Designing a minibinder for a fungal zinc-binding domain

The site on this target sets exposed nonpolar side chains among charged and polar ones, on a helix and its neighbouring loops. A binder has to cover the greasy surface without stranding the polar groups away from water. The target is the reverse transcriptase zinc-binding domain-containing protein of Gymnopus androsaceus JB14, possibly just one domain of it, and the binder has 75 residues.

Target: MGKRQTSLIVQLRSGHISLNLHLHRIHKSDTPHCPHCSLQGRRIPESVKHFILECPAYNVERFWLRGKVGRDANSLKALLAKEKMMKALVAYVDRTKRLRNIFGDAPPN

Starting binder: QSRMMRKMYKMMKRKMREEGGEDIDLDDDEFGDDEEDVEAFFYKYAYKYSKYFNKYINKLFDKVDRKRARRRARQ

Modelled complex:
């Protein structure tokens, strides 16, 4: 994996990533909540767990991830520990477009 | 995987008509079978029917897991 993709994985492991829960904690966002769930009237913190495993807005992307890695797609620990899983997880993040401003349109490794 | 997503889409549309009753306003003509319509359906109904989506994902991939196990046993 490239340096940008490795940095993404480190950020996901720590939760120190540009999702609203973290941004709110460091005073860079007025809200800790998931923007998609907020549009549906739901106040759900935008955590790494929510972003990867739970948010219904990404059901299509998560369906694709489940097909690539199997049942390990339901486990953040497995997704963040194994190199094959981490590559698929990076592709998931790219498909969501949620973090585009940080990672841009750089080619995947 | 597009094929699997289309199967999921058709199964969910059918089940929502059969089980959803009066609470589901599903127009069969609103969403066709092309990739954009399949994705639009899942995004439109993501929150209303997320439990059905999760239920049928598990059913579909359990079938896939059984097929993979049978193929490995033959090889």
């Amino acid at each position: 994996m490239g340096k940008r993709q490795t940095s993404l994985i480190v950020q996901l492991r720590s939760g120190h990533i540009s999702l609203n829960l973290h941004l709110h904690r460091i005073h860079k966002s007025d809200t800790p909540h998931c923007p998609h769930c907020s549009l549906q009237g739901r106040r759900i913190p935008e955590s790494v767990k929510h972003f990867i495993l739970e948010c219904p807005a990404y059901n299509v992307e998560r369906f694709w991830l489940r097909g690539k890695v199997g049942r390990d797609a339901n486990s953040l620990k497995a997704l963040l520990a194994k190199e094959k899983m981490m590559k698929a997880l990076v592709a998931y993040v790219d498909r969501t477009k949620r973090l585009r401003n940080i990672f841009g349109d750089a080619p995947p490794n | 995987q597009s094929r699997m997503m289309r199967k999921m889409y058709k199964m969910m549309k059918r089940k929502m008509r059969e089980e959803g009753g009066e609470d589901i306003d599903l127009d069969d003509d609103e969403f066709g079978d092309d990739e954009e319509d399949v994705e639009a359906f899942f995004y439109k109904y993501a929150y209303k029917y997320s439990k059905y989506f999760n239920k049928y994902i598990n059913k579909l991939f359990d079938k896939v897991d059984r097929k993979r196990a049978r193929r490995r046993a033959r090889q």

All structures and binding effects described here come from computer prediction, not from experiment. Each design makes one swap in the best design so far and is compared with it. The starting binder has no reliably predicted position on the target.

1. Problem: Binder S50, in helix 3, has no contacts that can be trusted. Is S50->M likely to strengthen binding? Solution: No, it is predicted to weaken it. Methionine trades a small hydroxyl for a long nonpolar chain, but the binder's placement remains uncertain, so contacts cannot explain the loss. S50 stays.

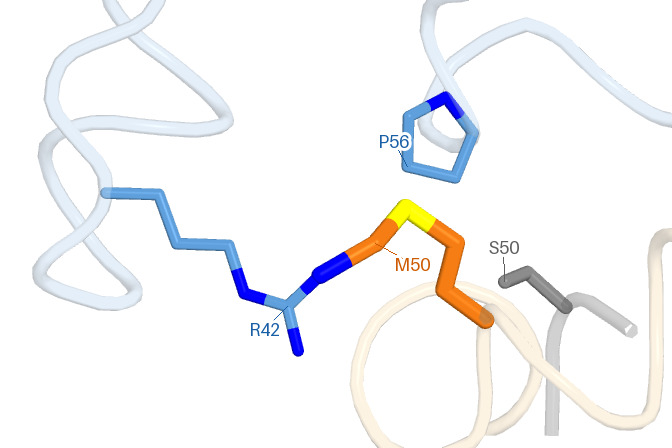
S50->M near target R42 and P56, with the old side chain gray, the new one orange and target residues blue. Throughout, dashed lines are the polar contacts of just the one model drawn; the text counts only contacts that most of the models share.

2. Problem: Binder R68, also in helix 3, has no established partner. Could you say whether R68->D is likely to hurt the interaction? Solution: Yes, it is predicted to hurt. The swap turns a positive charge negative, and the binder still finds no dependable position from which to read a cause. R68 stays.

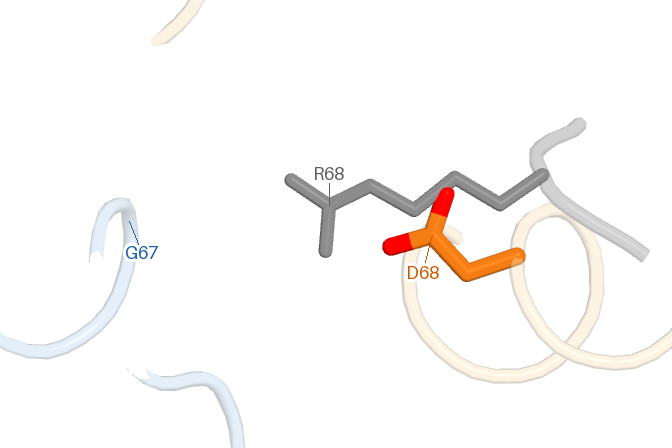
R68->D near target G67.

3. Problem: Binder F53 is a helix 3 aromatic whose contacts are unresolved. Categorise F53->V: affinity-enhancing, affinity-reducing or affinity-neutral. Solution: Affinity-reducing, by prediction. The complex remains ill-defined. Valine offers less nonpolar surface than phenylalanine and suits helices less well, and either might matter. F53 stays.

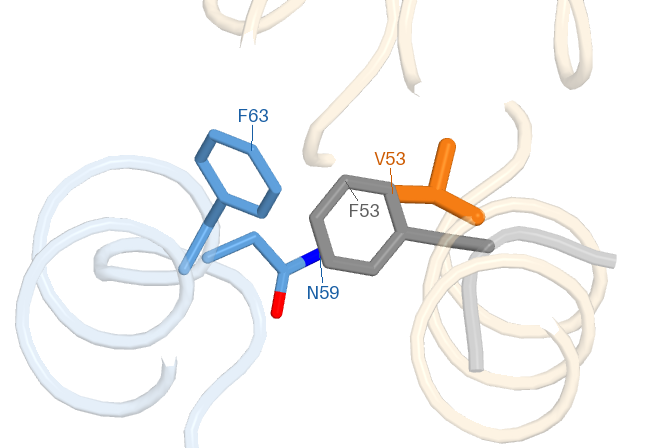
F53->V near target N59 and F63.

4. Problem: Binder A46 lies in helix 2, with no dependable contacts. Is A46->V likely to strengthen binding? Solution: No, it probably weakens it in the model. No clear binding mode emerges, though replacing helix-friendly alanine with a branched side chain could strain the local backbone. A46 stays.

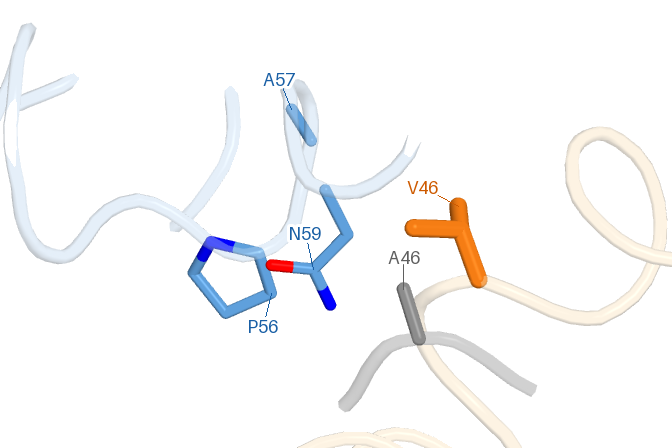
A46->V near target P56, A57 and N59.

5. Problem: Binder D65, in helix 3, has no known partner at this stage. Is D65->W likely to hurt the interaction? Solution: Yes, a loss is predicted. A bulky ring system replaces a small negative group, but the placement is too uncertain to show which difference matters. D65 stays.

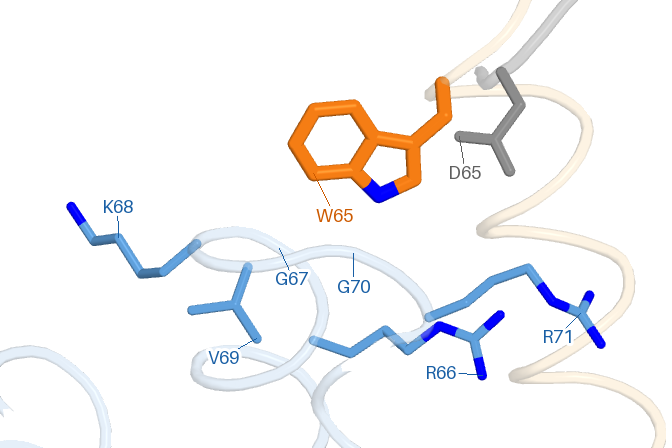
D65->W near the target stretch from R66 to R71.

6. Problem: Binder F42, in helix 2, cannot be assigned any contacts. Categorise F42->H by its expected effect on affinity. Solution: Predicted to be affinity-reducing. Histidine keeps a flat ring while making it polar, which may be unwelcome here, though there is still no reliable interface to inspect. F42 stays.

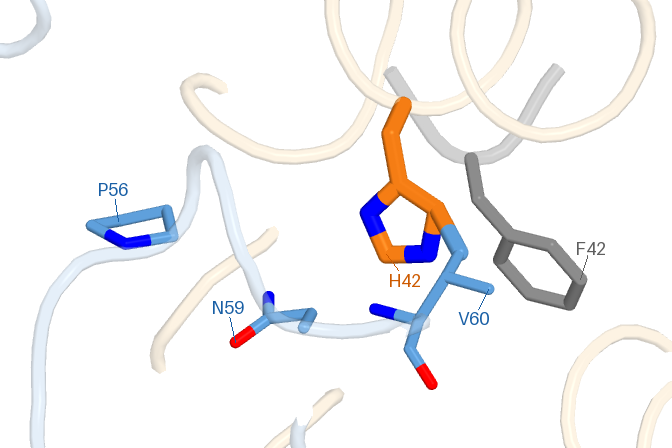
F42->H near target P56, N59 and V60.

7. Problem: Binder F61 is another helix 3 aromatic with undetermined contacts. Is F61->V likely to strengthen binding? Solution: No, weaker binding is predicted. The binder again fails to settle on the target, so it is only a guess that the ring's broad surface is missed. F61 stays.

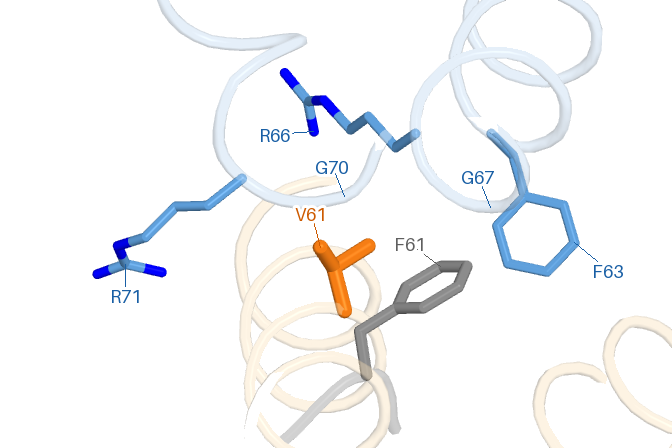
F61->V near target F63, R66, G67, G70 and R71.

8. Problem: Binder M4, in helix 1, has no trustworthy contacts. Could you say whether M4->L is likely to hurt the interaction? Solution: No, the predicted interaction stays about the same. The placement remains unresolved, and exchanging nonpolar side chains of similar size plausibly changes little. With nothing gained, M4 stays.

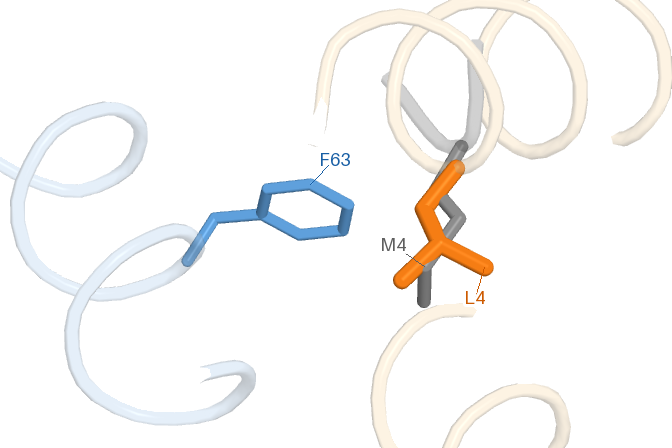
M4->L near target F63.

9. Problem: Binder F42, in helix 2, still has no defined partner. Categorise F42->L by its expected effect on affinity. Solution: Affinity-enhancing, by prediction. The binder now takes up a credible position, with L42 just grazing target V60. So light a touch hardly explains the gain. Since histidine fared worse, the position may prefer a nonpolar side chain without a rigid ring, perhaps letting its neighbours seat properly. This becomes the best design so far, and L42 is carried forward.

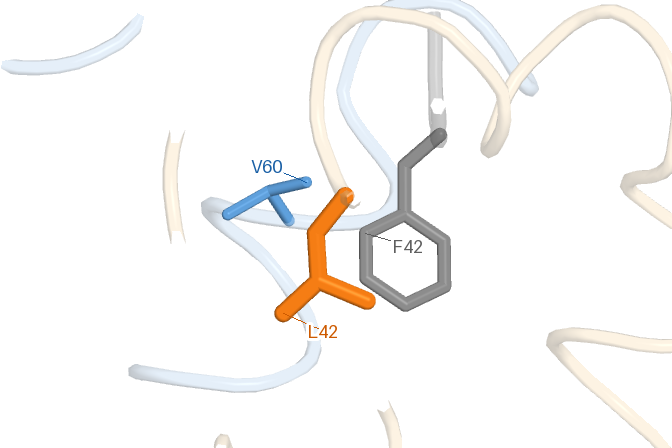
F42->L near target V60.

10. Problem: With the binder now placed, its D65 in helix 3 forms salt bridges with target R66 and R71. Is D65->Y likely to strengthen binding? Solution: No, it is predicted to weaken it greatly, and the binder loses its defined position. Neutral tyrosine cannot balance the arginines' charge. Tryptophan also fared worse here, which suggests that a carboxylate serves better than an aromatic ring. D65 stays.

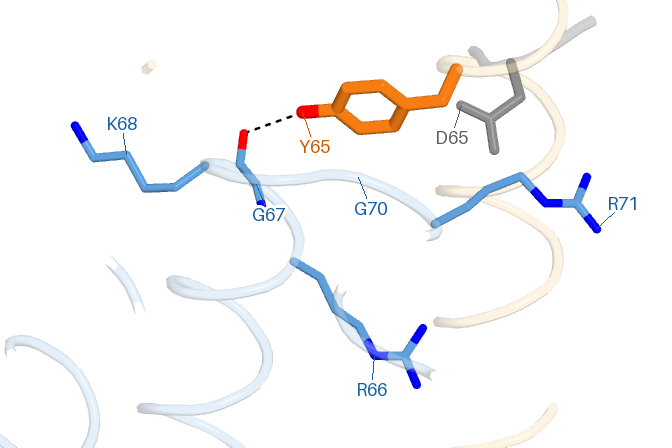
D65->Y near target R66, G67, K68, G70 and R71.

11. Problem: Binder L60, in helix 3, only brushes target F63. Is L60->N likely to hurt the interaction? Solution: Yes, it is predicted to hurt, and the placement becomes unreliable. Even a light contact may help shield the target's ring from water, a job that suits a polar amide poorly. Leucine may also steady the binder's own helix. L60 stays.

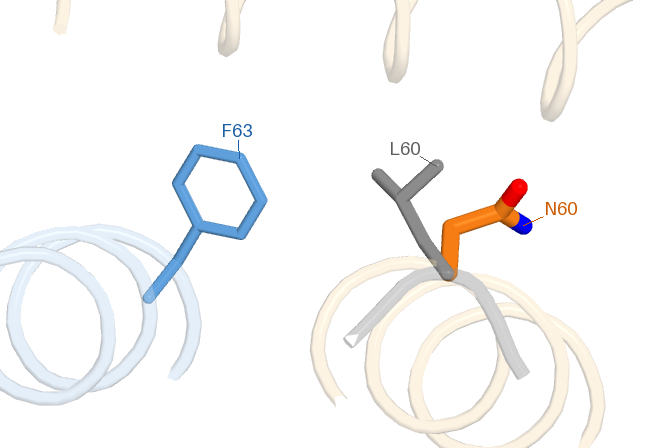
L60->N near target F63.

12. Problem: Binder Y43, in helix 2, rests against target V60 and E61. Categorise Y43->W by its expected effect on affinity. Solution: Strongly affinity-reducing, by prediction. The binder no longer docks convincingly. Tryptophan is aromatic too, but its wider double ring may not fit where tyrosine lies, and it lacks the hydroxyl. Y43 stays.

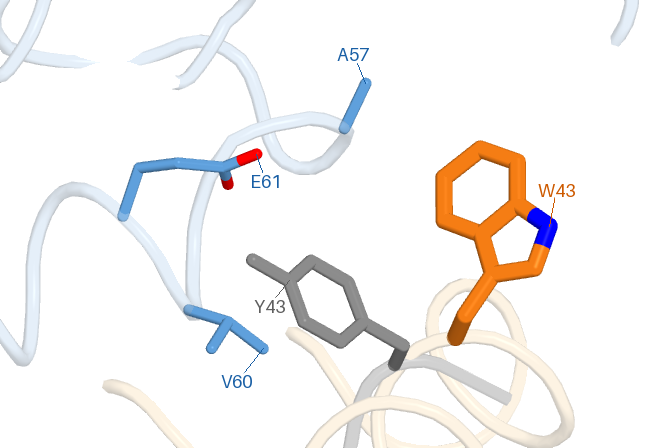
Y43->W near target A57, V60 and E61, with the variant overlaid on the earlier design's pose.

13. Problem: Binder F53, in helix 3, now lies against target N59 and F63. Is F53->Q likely to strengthen binding? Solution: No, a large loss is predicted, and the defined binding mode disappears. Glutamine could in principle hydrogen-bond to an asparagine, but it is a poor cover for a phenyl ring. Together with the valine result, this suggests a need for a large nonpolar face. F53 stays.

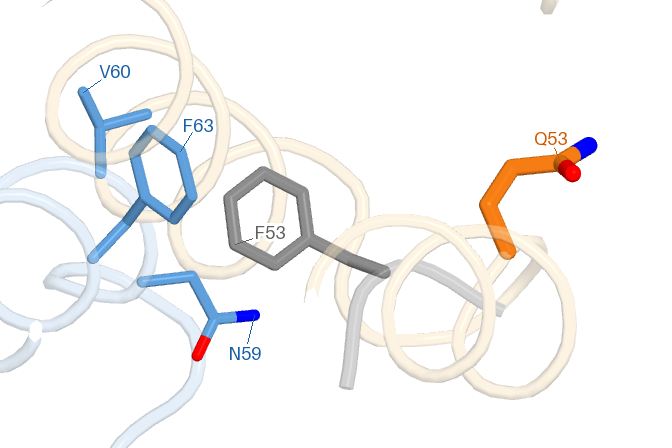
F53->Q near target N59, V60 and F63, with the variant overlaid on the earlier design's pose.

14. Problem: Binder Y47, in the loop between helices 2 and 3, hydrogen-bonds to the backbone of target H36 and leans on target Q40, P56 and A57. Could you say whether Y47->N is likely to hurt the interaction? Solution: No, it is predicted to help a great deal. N47 keeps the contacts with P56 and A57 and gives up those with H36 and Q40, so the contacts alone do not explain the gain. Asparagine is comfortable in turns, and its smaller size may let the flanking helices settle better. This is now the best design so far, carrying F42->L/Y47->N.

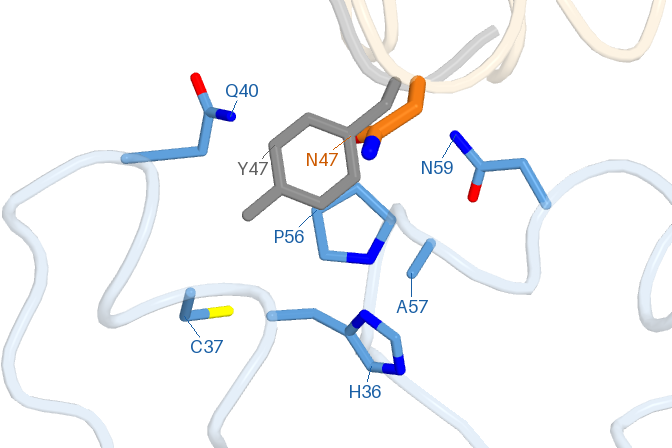
Y47->N near target H36, C37, Q40, P56, A57 and N59.

15. Problem: Binder I57, in helix 3, presses against target F63. Categorise I57->A by its expected effect on affinity. Solution: Predicted to be affinity-enhancing. A57 still touches F63, and binder M5 in helix 1 gains a contact with target W64. Trimming the branched side chain may make room for closer packing around F63, and alanine also favors the helix. The best design so far now carries F42->L/Y47->N/I57->A.

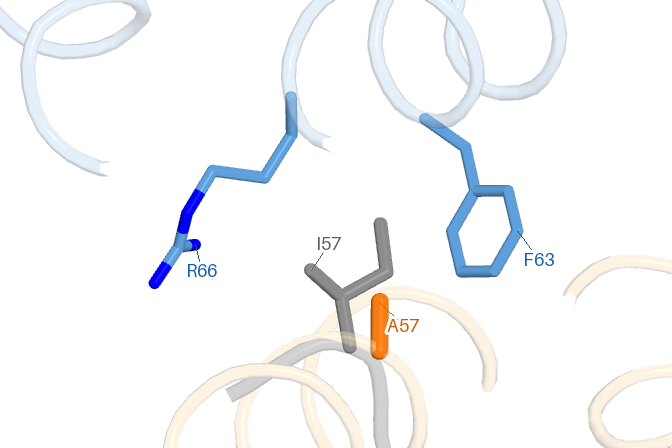
I57->A near target F63 and R66.

16. Problem: Binder F61, in helix 3, now spreads over target F63, R66 and G67. Is F61->N likely to strengthen binding? Solution: No, it is predicted to weaken it. N61 touches only R66, and binder R68 ends up near that same target arginine, putting like charges together. Valine also fared worse here, so the ring's reach is probably what counts. F61 stays.

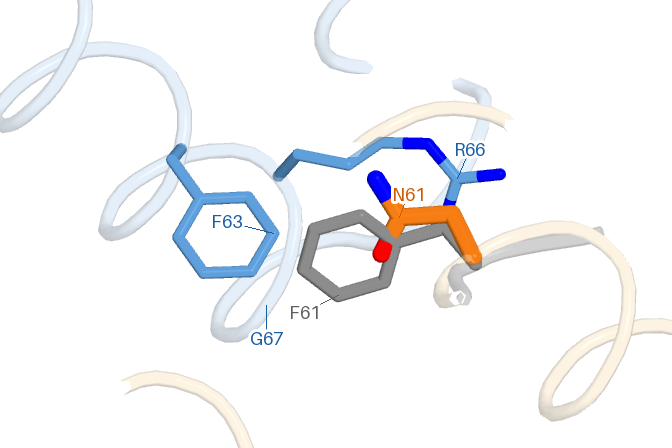
F61->N near target F63, R66 and G67.

The best design overall is design 15, with F42->L/Y47->N/I57->A. It is predicted to bind far better than the starting binder, and its interface is modelled with confidence.

Final binder: QSRMMRKMYKMMKRKMREEGGEDIDLDDDEFGDDEEDVEAFLYKYANKYSKYFNKYANKLFDKVDRKRARRRARQ

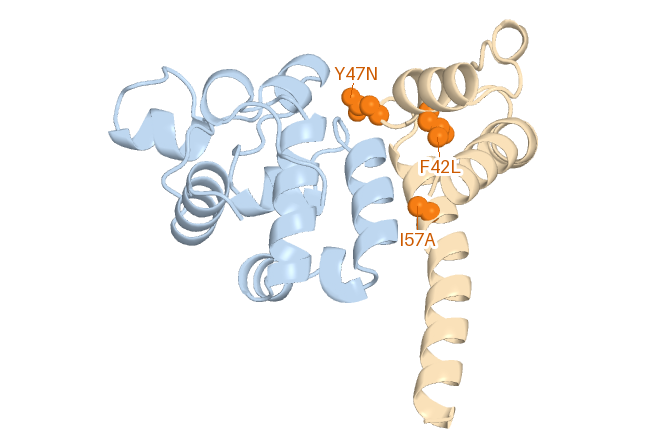
The whole final complex, with the target pale blue, the binder pale orange and the side chains that differ from the start as orange spheres.

The predictions favor a nonpolar cradle around target F63, built from binder M4, M5, M8, F53, A57, L60 and F61, with M5 also reaching target W64. Within it they favor phenylalanine at binder positions 53 and 61, leucine at 60 and a small side chain at 57. Nearby, target V60 and E61 are best met by binder Y43, with leucine next door at 42.

Around that core, the modelled interface pairs binder D65 with target R66 and R71, and a compact binder N47 with target P56 and A57. Target N59 hydrogen-bonds with binder S50 and through the backbone at binder A46, two positions where larger side chains fared worse, though only before the binder had a clear placement.

The predictions argue against polar swaps at binder 53, 60 or 61, aromatics in place of the acid at 65, tryptophan at 43, and extra bulk at 47 or 57. They favor keeping the rings that cover the target's nonpolar patch and the charge that meets its arginines, while trimming side chains that may crowd them.